The target is an ArsR/SmtB family transcription factor from Glutamicibacter.

Target sequence: MTQGNNGAEMQFLASDELEMASGILGTLSDPMRLQMLWALCQGECTLSDLAQQCGVSTNVASQLMTRLRTAGVLRSHKDGRHVIYELHDDQLRDFIESVVDMARRRLRMELDDAS

Starting minibinder sequence: NILEVIIAGLKAYMDYLFDKIDNILANMAEGDEEALDIIASIEDEHIKTKKKYFYYRRALREYRESQ

The predicted pose of the binder on its target:
């Protein structure tokens, strides 16, 4: 412990926290999975809706949804014979929207610099 | 120690469950609802196993901090 502790004290994540947080970020970094999460920010969807919207087969969409669901970023339930997907919680929705907003602002800055 | 063995076993089981899902996806017809139901059941087991995995990861961290 340092004396004179007026500066910021650095803290590291515990190893389990780091593994969980990095797993979530790694899951979100795939462009196709991010596109599906963005669709889910706007409301729950069926598997076929997500597949059609992203231009992939339902088997490819299922593979992507497996990774998202097992990472804890979305959940599913049945409505009759259809599986309905939704974001796990509003905290995740807010995070995805913030990332998209940041990307949009950064792209605007790039266009301004190019002129 | 025993916590490390449990954690490794849970990790291997989760990997096995993903391999099982991949095999089903590779062999199923497009839109096969029965296969998708089986995949969903395996996903449920993976989710449950992941909760156990992180429970024991935390237990191991606390054990090491107490030594």
């Amino acid at each position: 412990m340092t004396q004179g502790n007026n500066g910021a004290e650095m803290q590291f994540l515990a190893s389990d926290e780091l593994e969980m947080a990095s797993g979530i970020l790694g899951t979100l970094s795939d462009p196709m999975r991010l596109q599906m999460l963005w669709a889910l920010c706007q409301g729950e969807c069926t598997l076929s809706d997500l597949a059609q919207q992203c231009g992939v087969s339902t088997n490819v969409a299922s593979q992507l949804m497996t990774r998202l669901r097992t990472a804890g970023v979305l959940r599913s339930h049945k409505d009759g014979r259809h599986v309905i997907y939704e974001l796990h919680d509003d905290q995740l929705r807010d995070f995805i929207e913030s990332v998209v907003d940041m990307a949009r602002r950064r792209l605007r800055m790039e266009l301004d610099d190019a002129s | 120690n025993i916590l490390e063995v449990i954690i490794a076993g849970l990790k291997a089981y989760m990997d096995y469950l993903f391999d099982k899902i991949d095999n089903i996806l590779a062999n199923m017809a497009e839109g096969d609802e029965e296969a998708l139901d089986i995949i969903a059941s395996i996903e449920d087991e993976h989710i449950k196993t992941k909760k156990k995995y992180f429970y024991y990861r935390r237990a191991l961290r606390e054990y090491r901090e107490s030594q």

All structures and binding outcomes here are computed predictions, and none has been measured.

Problem: Does A40L/S41D weaken or strengthen the binder's grip on the target?

Solution: It is predicted to strengthen it, and this mutant becomes the baseline. Both swaps sit in the binder's second helix. Ala40 only grazes the target's Arg69, while the longer, hydrophobic Leu40 rests against both Arg69 and Val83. Position 41 makes no steady contact as serine or aspartate. Better packing is a plausible explanation, though neither swap is tested alone.

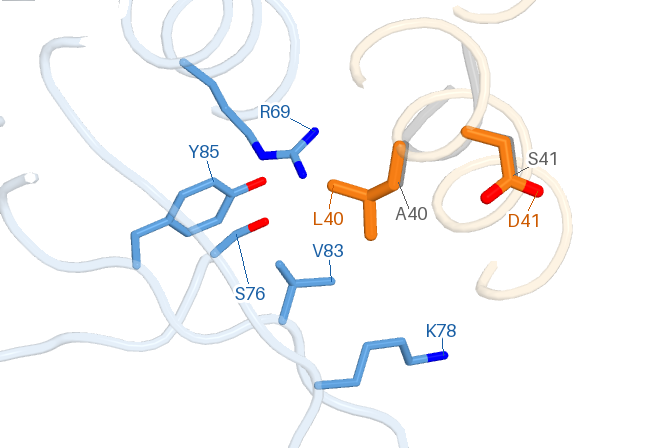
A40L/S41D near the target's Arg69, Val83 and Tyr85, with old side chains in gray, new ones in orange and target residues in blue. Here and below, any dashes link polar atoms that lie close in one sampled model; a bond that most other predictions lack is treated as absent in the text.

Problem: Is E30S/I47Q likely to hurt the interaction?

Solution: Yes, the predicted loss is large, so the baseline stays. Glu30, in the loop between the binder's helices, lies against the target's Ser57 and Thr58 and hydrogen-bonds to Thr58. The shorter serine loses those bonds. In the second helix, Gln47 keeps isoleucine's contact with the target's Thr70 but gives up Arg69, and the binder's Phe18 also leaves the target's Thr66. Either swap could be responsible.

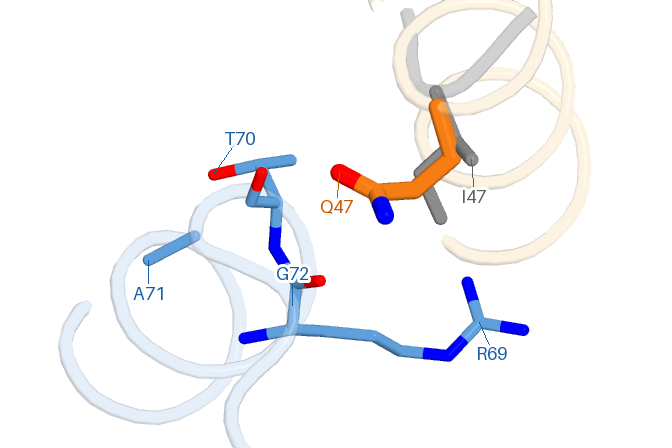
I47Q beside the target's Arg69, Thr70, Ala71 and Gly72.

Problem: What is the expected binding outcome of L25Y?

Solution: Probably improved binding, and the swap is carried forward. Leu25, in the binder's first helix, simply leans on the target's Gln63. Tyrosine packs against Ser62 and Gln63 and adds hydrogen bonds to their backbones and to the Ser62 and Thr66 side chains. A ring tipped with a hydroxyl seems well suited to this polar stretch of target helix. The binder's loop also gains hydrogen bonds to the target's Ser57 and Asn59, though some packing is lost elsewhere.

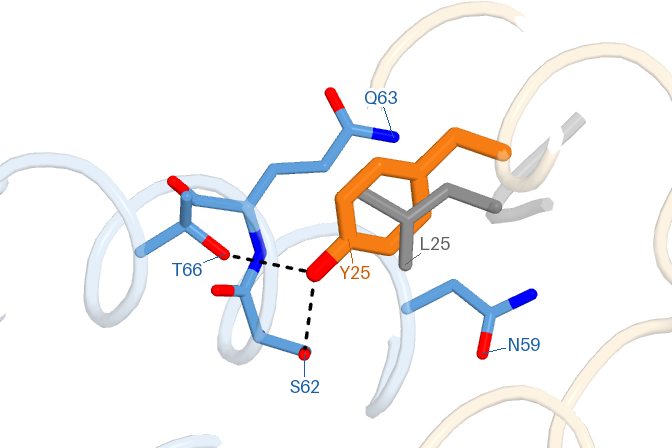
L25Y beside the target's Asn59, Ser62, Gln63 and Thr66.

Problem: Does Y25A/E43K loosen or tighten the grip?

Solution: It is predicted to loosen it drastically, and the mutant is dropped. No reliable bound arrangement emerges, so we can only reason from the old contacts. Alanine removes Tyr25's ring and hydroxyl. Glu43, in the binder's second helix, hydrogen-bonds to the target's Thr66 and forms a salt bridge with Arg69, a positive partner that lysine would be expected to repel. Both swaps may contribute.

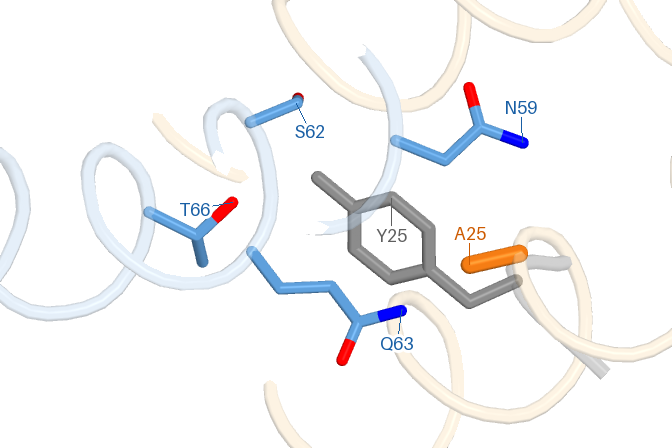
Y25A laid onto the baseline's pose, beside the target's Asn59, Ser62, Gln63 and Thr66.

Problem: Should we expect R57K to harm the interaction?

Solution: No, the interaction probably stays the same, and the baseline keeps arginine. Arg57, far along the binder's second helix, hydrogen-bonds to the target's Ser15, rests on Asp16 and forms a salt bridge with Glu19. Lysine retains only the salt bridge, which suggests that positive charge matters more here than arginine's extra contacts.

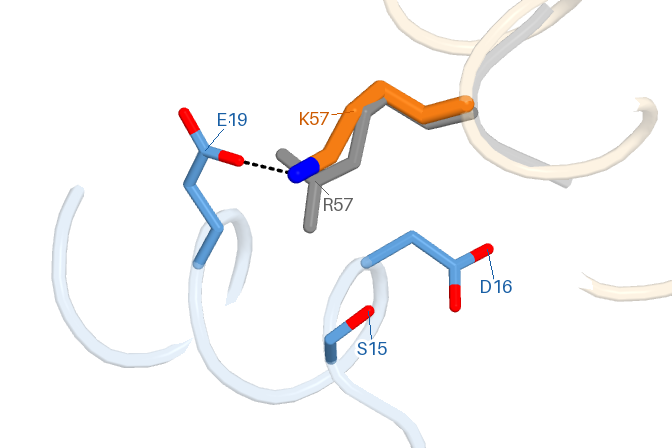
R57K beside the target's Ser15, Asp16 and Glu19.

Problem: How is G31A/L36Y expected to affect binding?

Solution: Binding is probably unchanged, and neither swap is kept. The binder's loop residue 31 hydrogen-bonds through its backbone to the target's Asn59 as either glycine or alanine. In the second helix, Leu36 only brushes the target's Leu47, Asn59 and Ser62, whereas Tyr36 packs against them and hydrogen-bonds to Thr58 and Asn59. The binder's Glu30 loses its bond to the target's Ser57, which may offset the gain. A busier interface does not guarantee a better prediction.

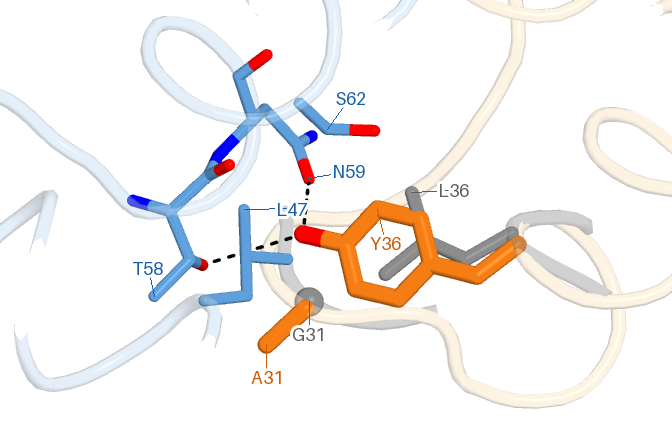
G31A/L36Y near the target's Leu47, Thr58, Asn59 and Ser62.

Problem: Does H46Y weaken or strengthen the binder's hold?

Solution: It is predicted to strengthen it, so Tyr46 joins the baseline. Histidine and tyrosine at this second-helix position both rest on the target's Thr70, and the binder's Phe18 regains its contact with the target's Thr66. The larger ring may seat this region more snugly, but the contacts explain the gain only in part.

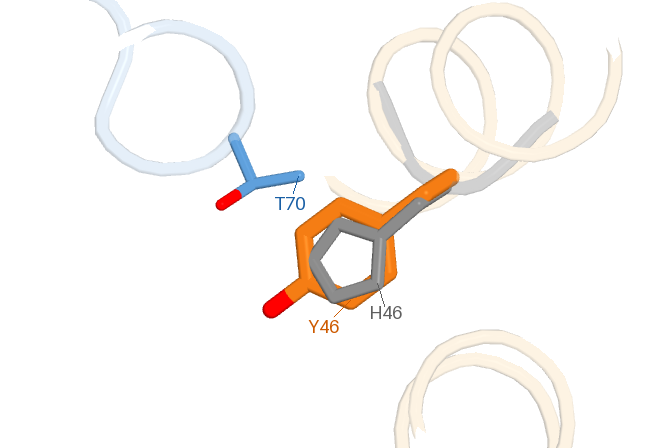
H46Y beside the target's Thr70.

Problem: Is L10N/Y63W likely to hurt the interaction?

Solution: No, the prediction is about the same, and the baseline stands. Position 10 lies in the binder's first helix and position 63 near the end of its second. Neither has a steady target contact before or after the swap, which fits the neutral result.

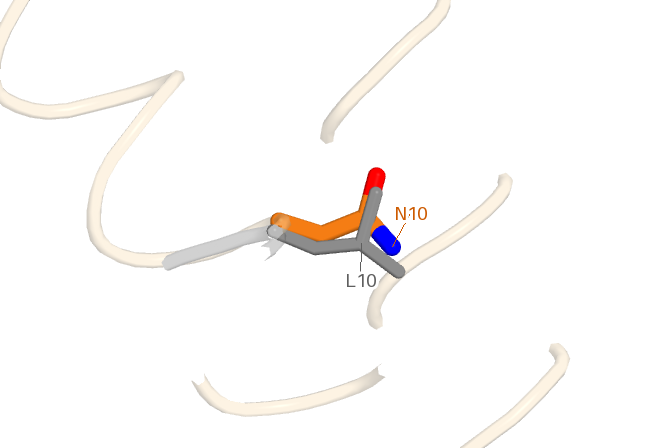
L10N, with no target residue close enough to be drawn.

Problem: What binding outcome should we expect from D37T/F54L?

Solution: Probably diminished binding, so both second-helix swaps are discarded. Neutral threonine cannot maintain Asp37's salt bridge with the target's Lys78. Phe54 spreads across the target's Asp16, Glu19 and Met20, while leucine reaches only Met20. Nearby, the binder's Tyr53 lets go of the target's Glu19, and its Arg57 loses the hydrogen bond to Ser15. The lost charge pair and the smaller footprint are both plausible causes.

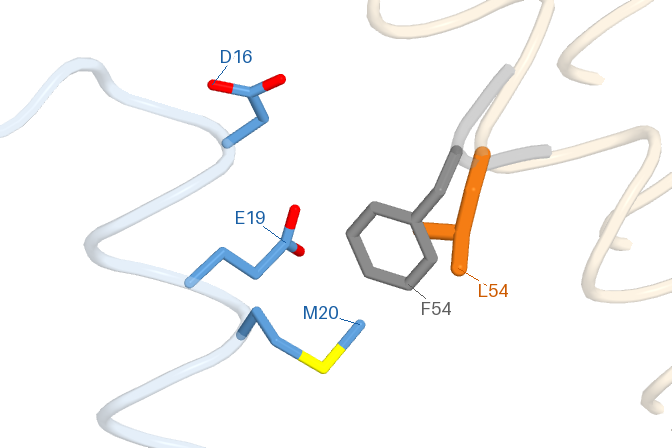
F54L beside the target's Asp16, Glu19 and Met20.

Problem: Does R57K/Y63W loosen or tighten the grip?

Solution: Neither, the predicted grip is essentially unchanged, and so is the baseline. The binder's Lys57 keeps the salt bridge to the target's Glu19 and the contact with Asp16, giving up the hydrogen bond to Ser15. Its Trp63 makes no steady contact. Preserving the charge again appears to be enough.

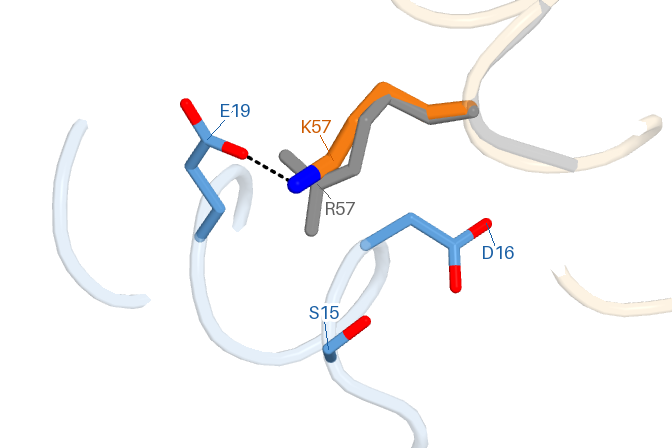
R57K, as modelled in this mutant, near the target's Ser15, Asp16 and Glu19.

Problem: Would E33N/F54H be expected to harm the interaction?

Solution: Yes, it likely hurts it, and the mutant is set aside. Glu33, early in the binder's second helix, has only a glancing contact with the target's Arg81, and asparagine has no steady one. Like leucine before it, His54 holds the target's Met20 but loses Asp16 and Glu19. A smaller, more polar ring may be a poor substitute for phenylalanine, although E33N could share the cost.

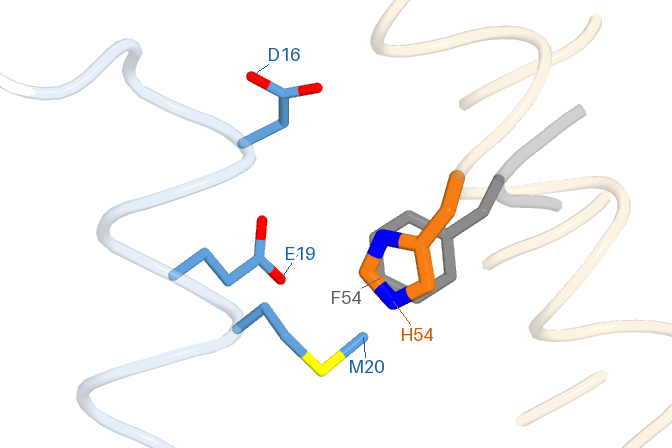
F54H beside the target's Asp16, Glu19 and Met20.

Problem: What is the expected binding outcome of F18M/A29D?

Solution: Probably unchanged binding, and the baseline stays. Phe18, in the binder's first helix, covers the target's Thr66, Arg67 and Thr70, while methionine meets only Thr70. The binder's loop residue 29 still hydrogen-bonds to the target's Asn59, since that bond uses its backbone. The contacts do not explain why the reduced packing is tolerated.

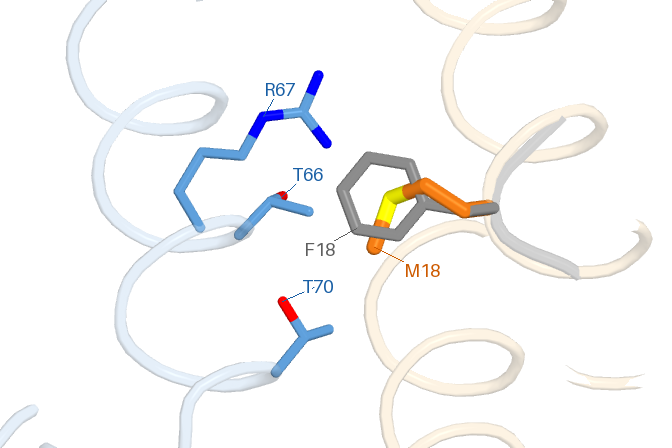
F18M beside the target's Thr66, Arg67 and Thr70.

Problem: Does E30Y/R61I weaken or strengthen the grip?

Solution: It is predicted to weaken it, so neither swap is kept. In the baseline, the binder's Glu30 hydrogen-bonds to the target's Ser57 and the backbone of Thr58 and Asn59. Tyrosine finds no steady contact, and the binder's Met28 and Ala29 also release Asn59.

Near the end of the second helix, Arg61 rests on the target's Ala14 and forms a salt bridge with Asp16, whereas isoleucine merely touches Asp16. The binder's Arg58 picks up salt bridges to Asp16 and Glu17, apparently without making up for the combined losses.

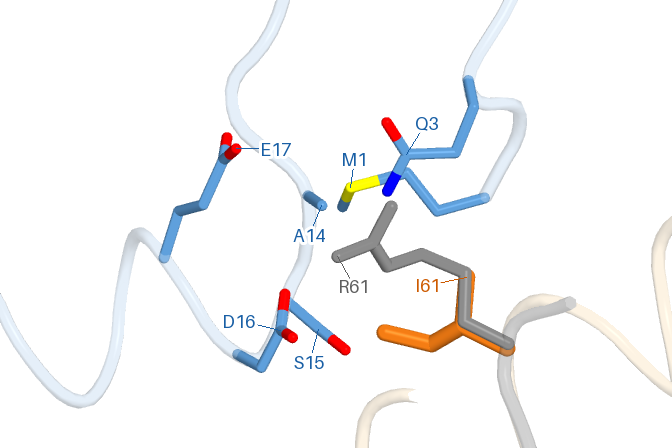
R61I near the target's Ala14, Ser15, Asp16 and Glu17.

Problem: Is E30K/D44Y likely to hurt the interaction?

Solution: Yes, a large loss is predicted, and the baseline is retained. The binder's Lys30 only skims the target's Asn59, and its loop neighbors Met28, Ala29 and Gly31 all lose their hold on that residue. Unlike glutamate, lysine cannot accept hydrogen bonds with its side chain. In the second helix, Asp44's salt bridge to the target's Arg69 disappears, and tyrosine offers no steady contact in return. Either lost negative charge could matter.

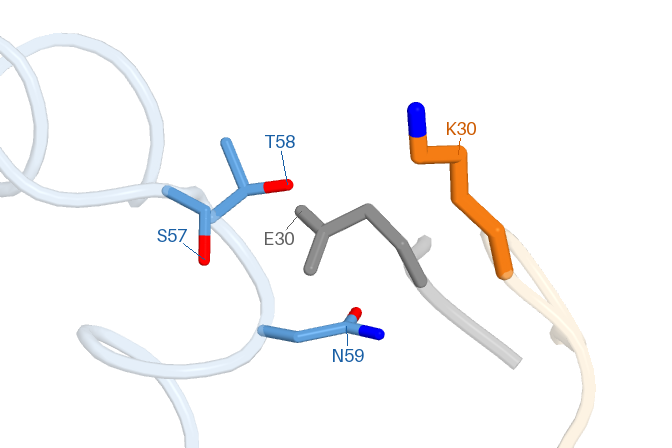
E30K beside the target's Ser57, Thr58 and Asn59.

Problem: How is F54K expected to affect binding?

Solution: Binding is probably diminished, so Phe54 stays. Lysine might seem a natural partner for the target's acidic Asp16 and Glu19, yet it contacts only Met20. The binder's Tyr53 again loses the target's Glu19, and its Arg57 loses the bond to Ser15. This swap comes alone, so the cost belongs to position 54. Leucine, histidine and lysine all shrink the footprint in the same way, suggesting that this patch favors a broad, nonpolar ring.

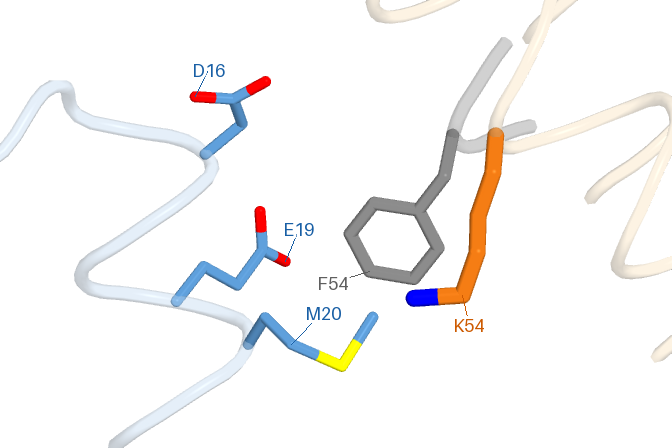
F54K beside the target's Asp16, Glu19 and Met20.

Problem: Does Y25L/R61L loosen or tighten the binder's hold?

Solution: It is predicted to loosen it, and the mutant is dropped. The binder's Leu25 still packs against the target's Ser62 and Gln63 but lacks tyrosine's hydrogen bonds, and the loop's contacts shift. Its Leu61 touches the target's Asp16 without a salt bridge. The result agrees with the earlier gain from L25Y, though the lost arginine may contribute too.

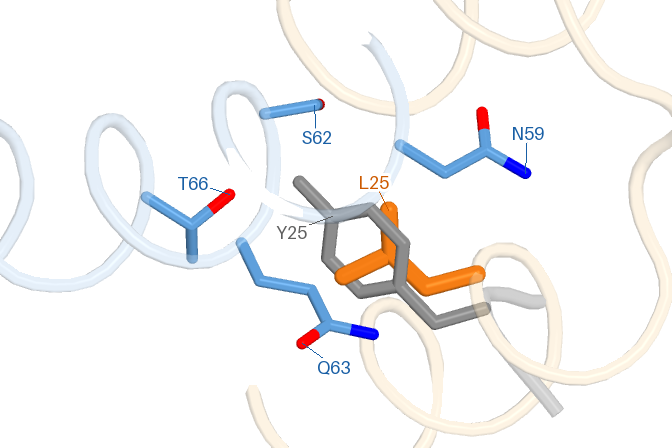
Y25L beside the target's Asn59, Ser62, Gln63 and Thr66.

Problem: Is R57K, alone on the present baseline, likely to harm the interaction?

Solution: No, the interaction probably stays the same, and arginine remains. The binder's Lys57 loses contact with the target's Ser15 and Asp16 but preserves the salt bridge to Glu19, the one contact shared by every version of this position.

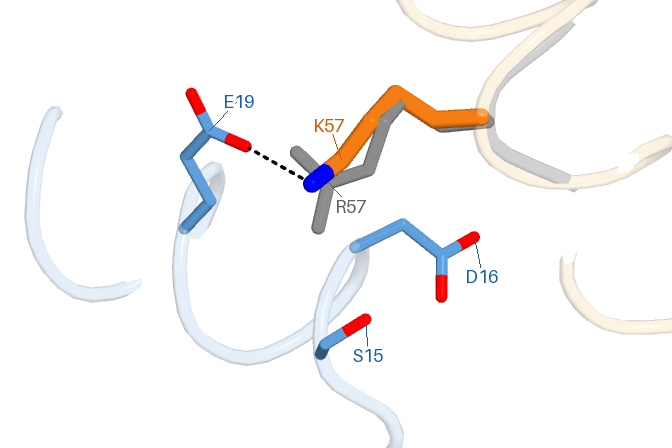
R57K with the target's Ser15, Asp16 and Glu19.

The best design overall carries L25Y/A40L/S41D/H46Y. It has a confidently modelled interface and is predicted to bind far better than the starting design.

Final sequence: NILEVIIAGLKAYMDYLFDKIDNIYANMAEGDEEALDIILDIEDEYIKTKKKYFYYRRALREYRESQ

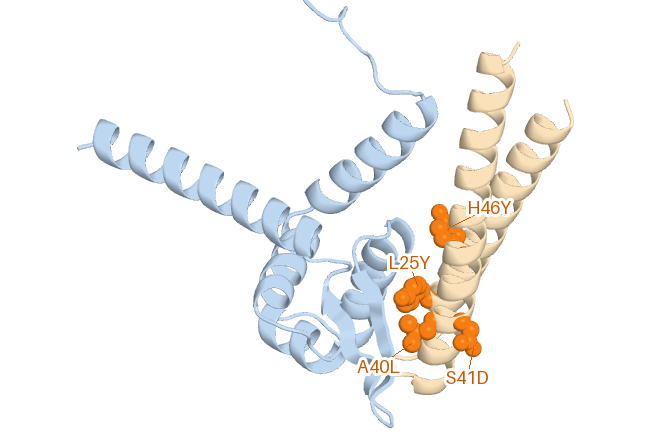
The final complex, with the target in pale blue, the binder in pale orange and the side chains that differ from the start as orange spheres.

What does this target want from a binder? The predictions most clearly favor aromatic side chains at three binder positions: Tyr25 to pack and hydrogen-bond around the target's Ser62, Gln63 and Thr66, Tyr46 against Thr70, and Phe54 across Asp16, Glu19 and Met20. They also support hydrophobic residues by the target's Arg69, namely the binder's Leu40, which also reaches Val83, and Ile47, though both were tested only in paired swaps.

With that same caveat, the predictions favor keeping the binder's Glu30 against the target's Ser57 to Asn59, its Asp37 opposite Lys78, its Glu43 and Asp44 opposite Arg69, and its Arg61 opposite Asp16. Binder position 57 does about equally well with arginine or lysine facing the target's Glu19.

The changes to avoid, by these predictions, are stripping or reversing those charges, shrinking Tyr25, and replacing Phe54, even with a lysine that seems to match the charges nearby.